Side-chain choices in a nanobody against a STAS/SEC14 protein

The target is a STAS/SEC14 domain-containing protein from Bacteroidota: MSQRIYPIFHKEKKIYFSDWTNLKTPEQALQVMTETSDFIVNLNQKNLLEIIDVKGSFATSDVLKSLKEINNKVKAFSKKKAFVGLTTAQRIILNGINVFSGTQIQGFDDLEEAKDWLVK

The starting nanobody is: QVQLVESGGALVQPGGSLRLSCAASGFTSSIKDMRWYRQAPGKEREWVAAIILRVNSTTYEDSVKGRFTISRDDARNTVYLQMNSLKPEDTAVYYCAANSNRRGPGSFSPEDVDHWGQGTQVTVSS

Backbone model:
């Protein structure tokens, strides 16, 4: 078992990094998304800064529906959330199901740019 | 199959500076984080600093914050510890360490380290 969510520090601010990379099956994706949401709920802290790295991961329509539900479950804890490693197609799909609405959620190609945006 | 070689340990005056190096070889693509630990005579090995390579995030033990800086050179598979404002309390054998068996850092306890170097002696003589 590997730990996929952990704190990192950028310009002295804490960011929670979630490693959702290289998820190749719907079962893997749902398991990792659930583990991440459980972690955030159990942490029970508000105004979190988050990075979710999805590079190399494939998502089905069922996974994307679950992402929307999970995002709604934990959005009360999040101040800003950055997705890293989305393909152009994945960004279009996630925009179409309103994943990026409500909180300050943005997609980035560059991890350092995401870190900088989160701490502004 | 991951080998770590420290260098740069020396005798220095209080207030002086040193830079330690840790060269990694072998299956270095599996390394997730690299760390520095130290062990003073008669004491247990304690964590000093870490870098999580994938996210380029550094973390320090409180007593060295602001004085020590961990950094890396990916082209050389090398991690450095720049030690400034050295104190006699910093006298120790310094060990490079690496983790490759988990995706994230876990704890900084020495029991969670996968690979150790052989150590380099730093002596701060008052």
């Amino acid at each position: 078992m590997s730990q996929r969510i952990y704190p990192i520090f950028h310009k002295e601010k804490k960011i929670y990094f979630s490693d959702w990379t290289n998820l190749k099956t719907p079962e893997q994706a749902l398991q990792v998304m659930t583990e991440t949401s459980d972690f955030i709920v159990n942490l029970n802290q508000k105004n979190l800064l988050e990075i979710i790295d999805v590079k190399g991961s494939f998502a089905t329509s069922d996974v994307l529906k679950s992402l929307k539900e999970i995002n709604n479950k934990v959005k009360a804890f999040s101040k800003k959330k950055a997705f890293v490693g989305l393909t152009t197609a994945q960004r279009i799909i996630l925009n179409g199901i309103n994943v990026f609405s409500g909180t300050q959620i943005q997609g980035f190609d560059d991890l350092e740019e995401a870190k900088d945006w989160l701490v502004k | 199959q991951v080998q770590l070689v420290e260098s740069g340990g020396a005798l220095v005056q209080p207030g002086g500076s040193l830079r330690l190096s840790c060269a990694a070889s072998g299956f270095t693509s599996s390394i997730k984080d690299m760390r520095w630990y130290r062990q003073a005579p008669g004491k247990e090995r304690e964590w000093v600093a870490a870098i999580i390579l994938r996210v380029n995030s550094t973390t320090y033990e409180d007593s060295v914050k602001g004085r020590f800086t961990i950094s890396r050179d990916d082209a050389r598979n090398t991690v450095y510890l720049q030690m400034n404002s050295l104190k006699p309390e910093d006298t120790a054998v310094y060990y490079c360490a690496a983790n490759s068996n988990r995706r994230g850092p876990g704890s900084f306890s020495p029991e969670d380290v996968d690979h150790w170097g052989q150590g380099t002696q730093v002596t701060v003589s008052s």

The site centres on target strands bearing Tyr6, Pro7, Ile8, Phe9 and Phe17, a largely nonpolar surface, along with acidic Asp19 and Asp53. Helices contribute Gln3, Phe39, Leu43, Leu111 and Lys115.

The nanobody's CDR2 loop sets Ile52 against target Tyr6, Arg54 against both aspartates, and Val55 and Ser57 against target Ile8. CDR3 reaches the target's N-terminal stretch. Numbering is sequential along each chain, and residues below are the nanobody's unless assigned to the target. All structures and outcomes here are computed predictions, untested by experiment.

What happens when Arg54Lys, Val55Leu, Pro105Tyr and Gly106Arg are made together?

Result: Predicted affinity decreases sharply, and the starting design remains the running best. Arg54 originally lies against target Phe17 and forms salt bridges with target Asp19 and Asp53, while Val55 nestles among target Ile8, Phe17 and Leu111. The candidate cannot be placed reliably. Lysine may bridge two acids less well, and leucine may be too long, but neither is tested alone.

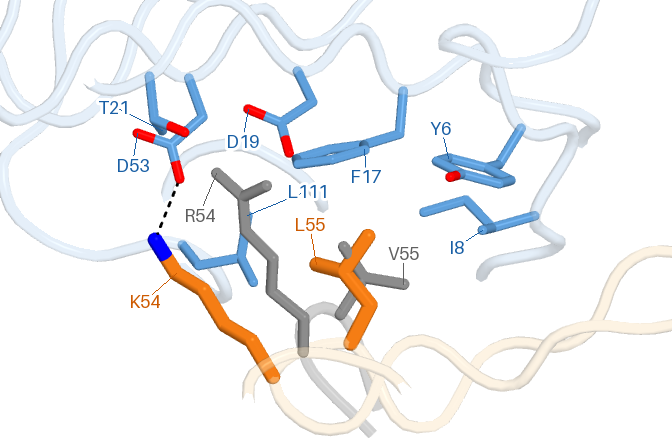
Val55Leu and Arg54Lys near target Ile8, Phe17, Asp19 and Asp53, with old side chains gray, new ones orange and target residues blue. These views use one predicted model apiece and draw its polar contacts as dashes; the text counts only contacts that most of the models share.

How does Gly104Lys fare in CDR3?

Result: It is predicted to diminish binding greatly and is dropped. Gly104 shares a backbone hydrogen bond with target Gln3, whereas the lysine version has no dependable pose. This arrangement of the loop may need glycine's flexibility.

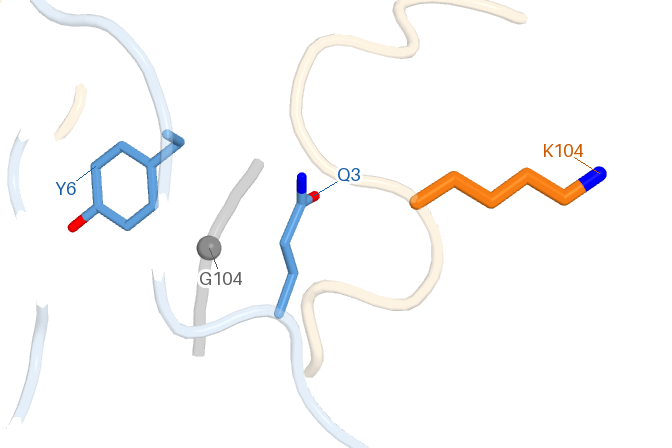
Gly104Lys, laid onto the earlier pose, near target Gln3 and Tyr6.

What about Thr58Leu, Arg102Ile, Pro105Tyr and Gly106Val?

Result: Predicted affinity increases, making this the running best. Where Arg102 had no stable partner, Ile102 rests on target Tyr6 and makes a backbone hydrogen bond to target Gln3. Position 105 moves from target Tyr6 to Phe9, while Leu58 and Val106 only graze the surface. Asn56 gains a backbone hydrogen bond to target Lys115, and framework Lys65 a salt bridge to target Glu12. Arg103 loses its bridge to target Asp19 but also leaves the like-charged target Arg4. Nonpolar packing and reduced repulsion may both contribute.

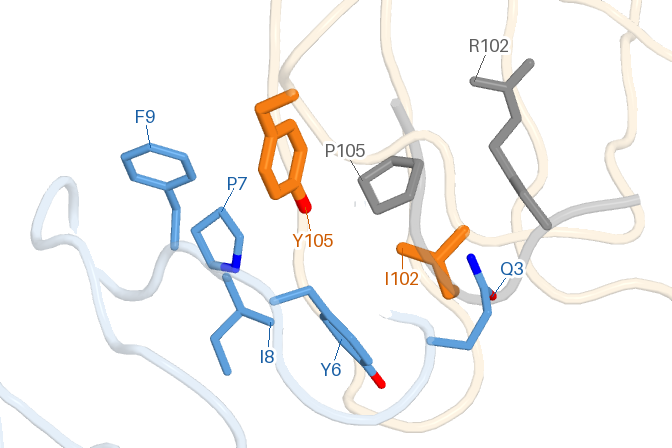
Pro105Tyr and Arg102Ile near target Gln3, Tyr6 and Phe9, with the old binder laid onto the new pose.

On this background, what do Thr28Ile, Ser100Leu and Gly104Lys do?

Result: They are predicted to boost binding, and all three are carried forward. Gly104 had no lasting contact by this stage, but Lys104 lies against target Phe39, plausibly using its long hydrocarbon stem. Val106 takes over target Phe9 from Tyr105, and Ile102 loses its hydrogen bond. Ile28 and Leu100 find no regular partners. The contrast with Gly104Lys alone suggests that lysine's value depends on the surrounding loop.

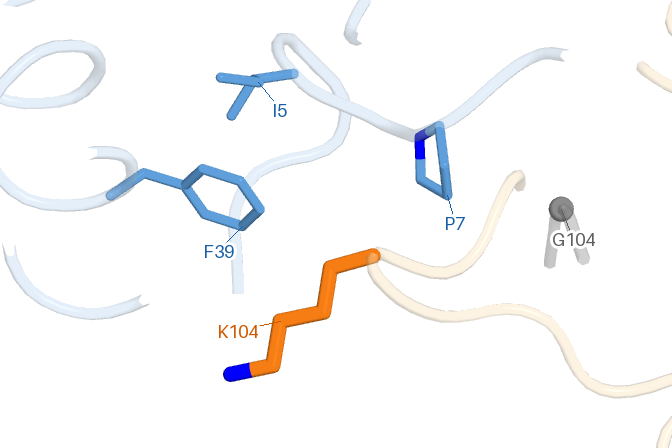
Gly104Lys near target Ile5, Pro7 and Phe39, with the old binder laid onto the new pose.

What follows from Lys32Leu in CDR1?

Result: A large decrease in predicted affinity rules it out. Neither residue steadily touches the target, yet Val106 loses its packing on target Phe9. The effect may be indirect, perhaps through the shape of CDR3.

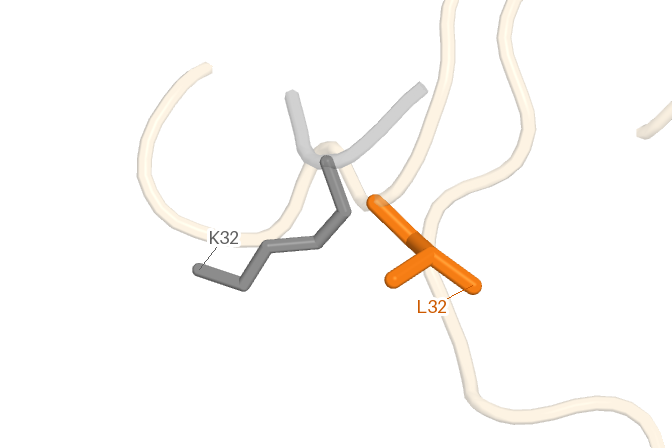
Lys32Leu, with no target residue close enough to be drawn.

Suppose the replacements are Ile28Thr, Leu58Thr and Phe108Tyr?

Result: Predicted affinity is essentially unchanged, and the running best stands. Positions 28 and 108 hold no stable contact in either form, and either residue at 58 merely brushes target Phe9. These peripheral positions appear tolerant.

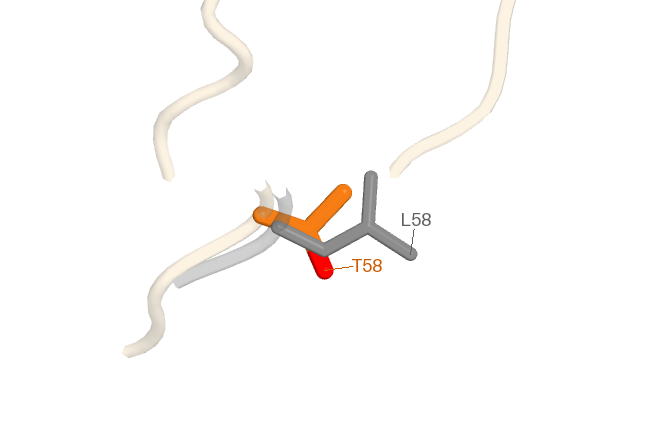
Leu58Thr, with no target residue within drawing distance.

Where do Ile52Leu, Asn56Asp, Ile102Asn and Tyr105Gln lead?

Result: The set is predicted to diminish binding severely and is discarded. Both isoleucines had leaned on target Tyr6, and Asn56 had bonded to target Lys115. No trustworthy pose emerges now. Polar asparagine may cover the tyrosine ring poorly, though any of the four replacements could contribute.

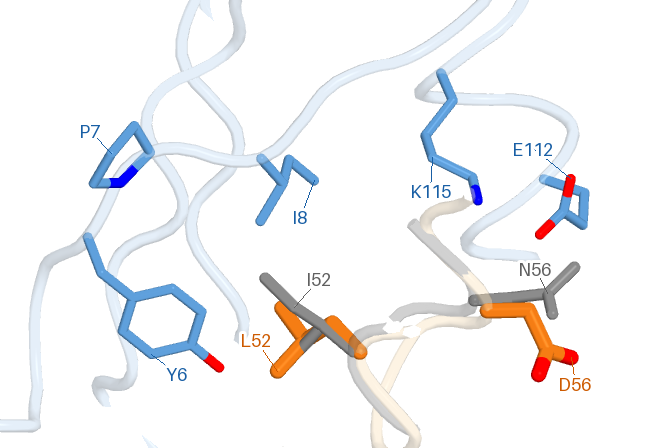
Ile52Leu and Asn56Asp, laid onto the earlier pose, near target Tyr6, Ile8, Glu112 and Lys115.

How does a candidate with Ile102Phe, Lys104Ser and Val106Leu compare?

Result: Its predicted affinity decreases, so it is set aside. Phe102 keeps target Tyr6 and adds Gln3, but Ser104 gives up target Phe39, and Leu106 loses valine's contacts with target Pro7 and Phe9. Serine is probably too short and leucine awkwardly shaped, which may outweigh any benefit from the ring.

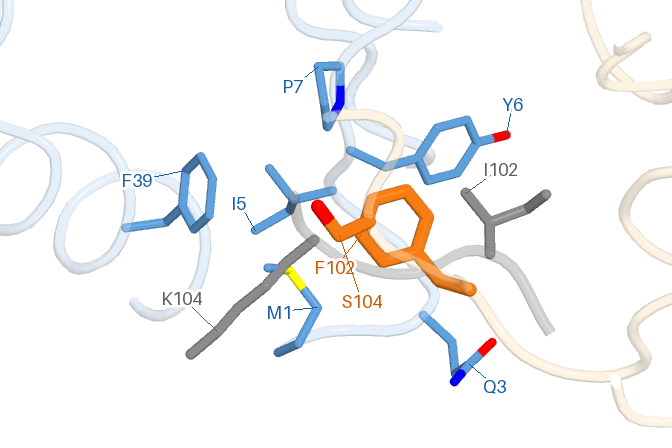
Ile102Phe and Lys104Ser near target Gln3, Tyr6, Pro7 and Phe39.

And Ile102Tyr by itself?

Result: This replacement is predicted to boost binding and enters the running best. Tyr102 retains the contact with target Tyr6, adding packing and a backbone hydrogen bond with target Gln3. Ile52 also gains target Ile8. A broad aromatic ring plausibly spans two neighbours better than isoleucine can.

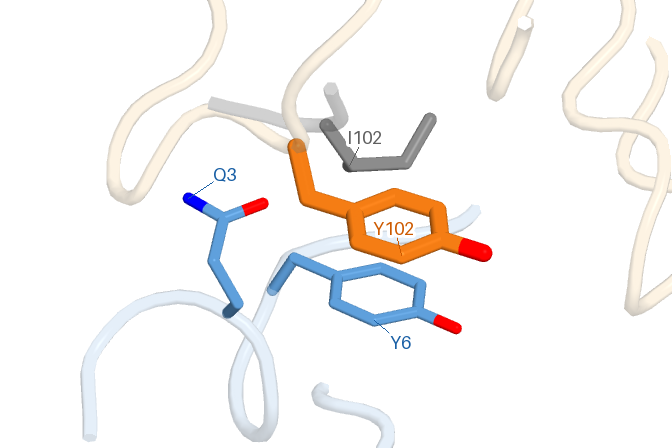
Ile102Tyr beside target Gln3 and Tyr6.

What comes of Asn56Arg, Ser57Thr and Tyr102Trp?

Result: Predicted affinity decreases steeply, and none is kept. Asn56 had bonded to target Lys115, Ser57 to the backbone of target Phe9, and Tyr102 to target Gln3. Each replacement adds bulk at a hydrogen-bonded position, so crowding is possible, but the new pose is too uncertain to confirm it.

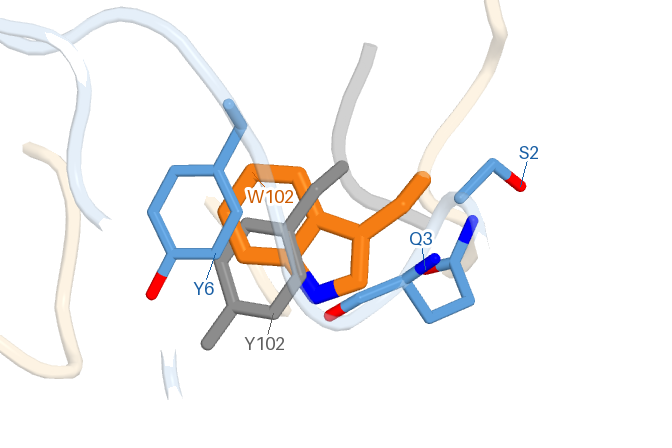
Tyr102Trp, laid onto the earlier pose, near target Ser2, Gln3 and Tyr6.

What if Ile28Thr and Leu58Thr accompany Tyr102Leu and Val106Leu?

Result: The combination is predicted to diminish binding greatly and is rejected. Leu102 keeps target Tyr6 but loses Gln3, while Leu106 keeps target Pro7 but loses Phe9. Ile52, Asn56 and Lys65 shed contacts too. Since both threonines were tolerated earlier, the new leucines are the likelier cause.

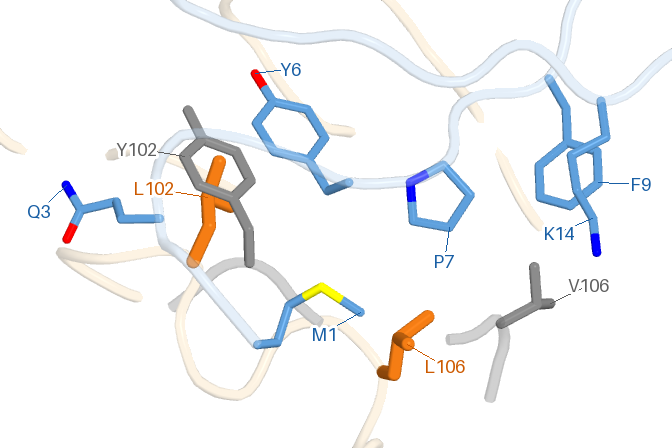
Tyr102Leu and Val106Leu near target Gln3, Tyr6, Pro7 and Phe9.

How do Val55Pro, Leu58Thr, Lys104Gly and Val106Pro play out?

Result: With a large decrease in predicted affinity, they leave the running best in place. Pro55 preserves valine's contacts, but positions 104 and 106 release target Phe39, Pro7 and Phe9. Arg54 shifts toward target Leu111, losing Phe17 and the Asp19 salt bridge. Tyr105 gains target Tyr6, apparently too little compensation.

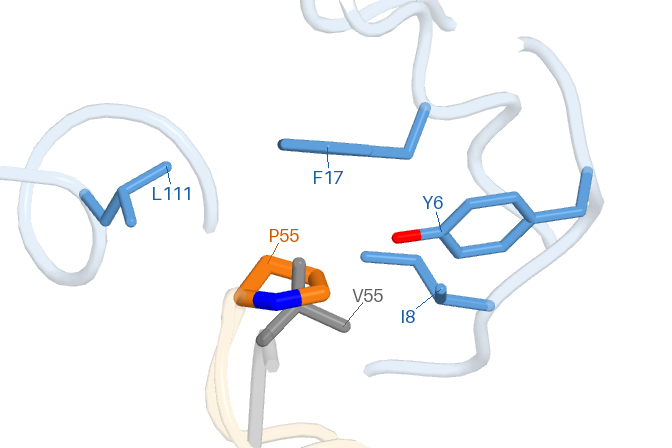
Val55Pro near target Tyr6, Ile8, Phe17 and Leu111.

What would you expect from Ile52Leu, Tyr102Glu and Tyr105Lys?

Result: Predicted affinity decreases drastically, and the candidate is dropped. The old residues contact target Ile8 from position 52, Gln3 and Tyr6 from 102, and Leu43 from 105. The new ones cannot be located reliably. Charged groups are costly to remove from water and may suit these packing roles poorly.

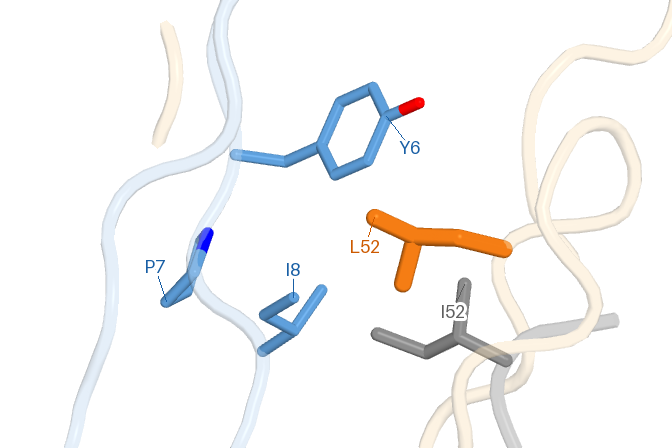
Ile52Leu near target Tyr6, Pro7 and Ile8.

With Tyr102 present, what does Lys32Leu do?

Result: Again it is predicted to diminish binding greatly, so lysine stays. This time no convincing complex forms in the prediction. Lys32 has no steady target partner, so direct contacts do not explain the loss.

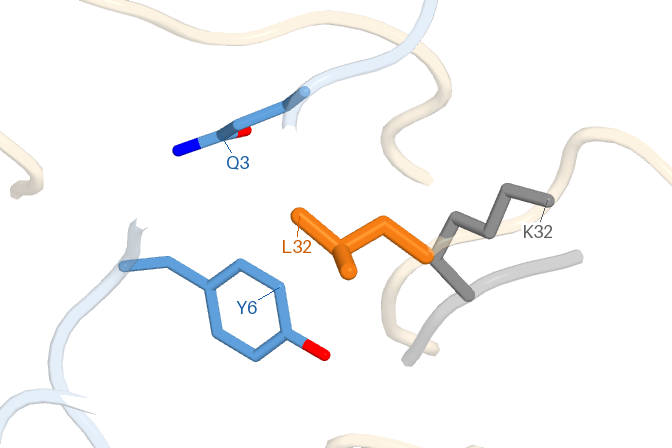
Lys32Leu with target Gln3 and Tyr6.

What about Ile52Leu with Tyr102Phe and Lys104Phe?

Result: Here predicted affinity decreases sharply, and the running best holds. Without a reliable pose, the former contacts with target Ile8, Gln3, Tyr6 and Phe39 cannot be traced. Every candidate containing Ile52Leu has fared badly, suggesting that isoleucine's branching matters, although that replacement is never isolated.

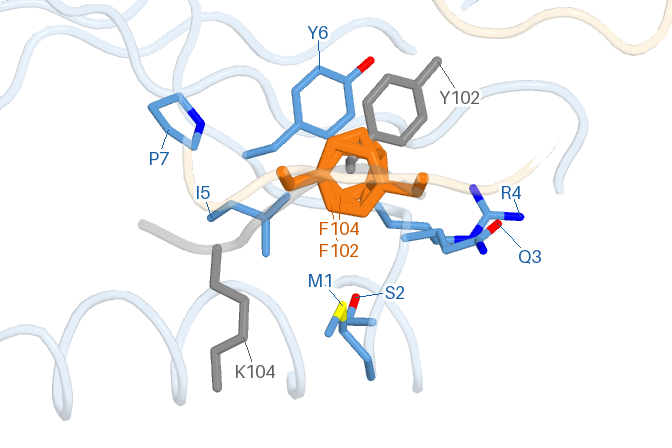
Tyr102Phe and Lys104Phe near target Gln3, Ile5, Tyr6 and Pro7.

How does Tyr102Leu perform alone?

Result: It is predicted to diminish binding severely, and tyrosine is retained. Leu102 still meets target Tyr6 but loses both interactions with target Gln3, and Ile52 slips off target Ile8. Being nonpolar seems insufficient here without the ring's shape and reach.

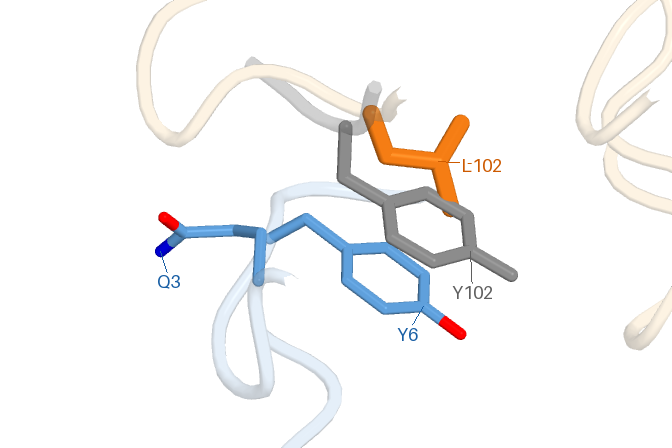
Tyr102Leu beside target Gln3 and Tyr6.

What is the effect of Arg54Ile?

Result: Predicted affinity decreases greatly, so arginine remains. Arg54 combines packing on target Phe17 with salt bridges to target Asp19 and Asp53, and the isoleucine candidate has no well-defined pose. A short nonpolar side chain cannot pair with those acids, which probably explains the loss.

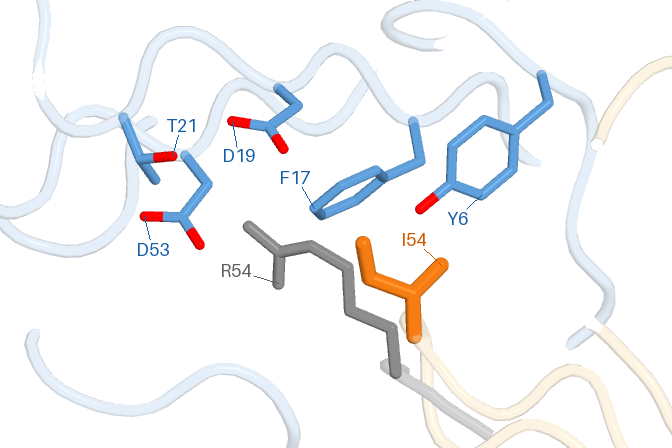
Arg54Ile, laid onto the earlier pose, near target Phe17, Asp19 and Asp53.

The overall best is the candidate that introduces Tyr102. Relative to the start, it carries Thr28Ile, Thr58Leu, Ser100Leu, Arg102Tyr, Gly104Lys, Pro105Tyr and Gly106Val. Its predicted affinity is far higher, though confidence in the modelled interface is moderate.

Its sequence is: QVQLVESGGALVQPGGSLRLSCAASGFISSIKDMRWYRQAPGKEREWVAAIILRVNSLTYEDSVKGRFTISRDDARNTVYLQMNSLKPEDTAVYYCAANLNYRKYVSFSPEDVDHWGQGTQVTVSS

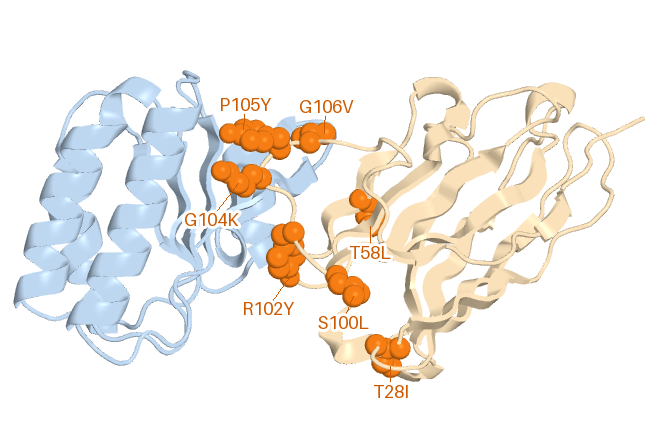
The final complex, with the target pale blue, the binder pale orange and side chains that differ from the start as orange spheres.

What, then, does this target want? The predictions favor keeping the CDR2 core: arginine at 54 for the target's two aspartates, Ile52 and Val55 for the nonpolar patch around target Ile8, and compact Asn56 and Ser57 for hydrogen bonds. Framework Lys65 complements target Glu12. In CDR3, the clearest preference is tyrosine at 102, against target Gln3 and Tyr6. Combined replacements also support long Lys104 on target Phe39, aromatic Tyr105 on target Leu43, and small, branched Val106 on target Pro7 and Phe9.

The predictions argue against removing the charge at 54 or putting leucine at 102 or 32, even though position 32 makes no steady contact. Less conclusively, they discourage leucine at 52 or 106 and extra bulk at 56 and 57. They favor side chains shaped to each patch over a general rise in hydrophobicity.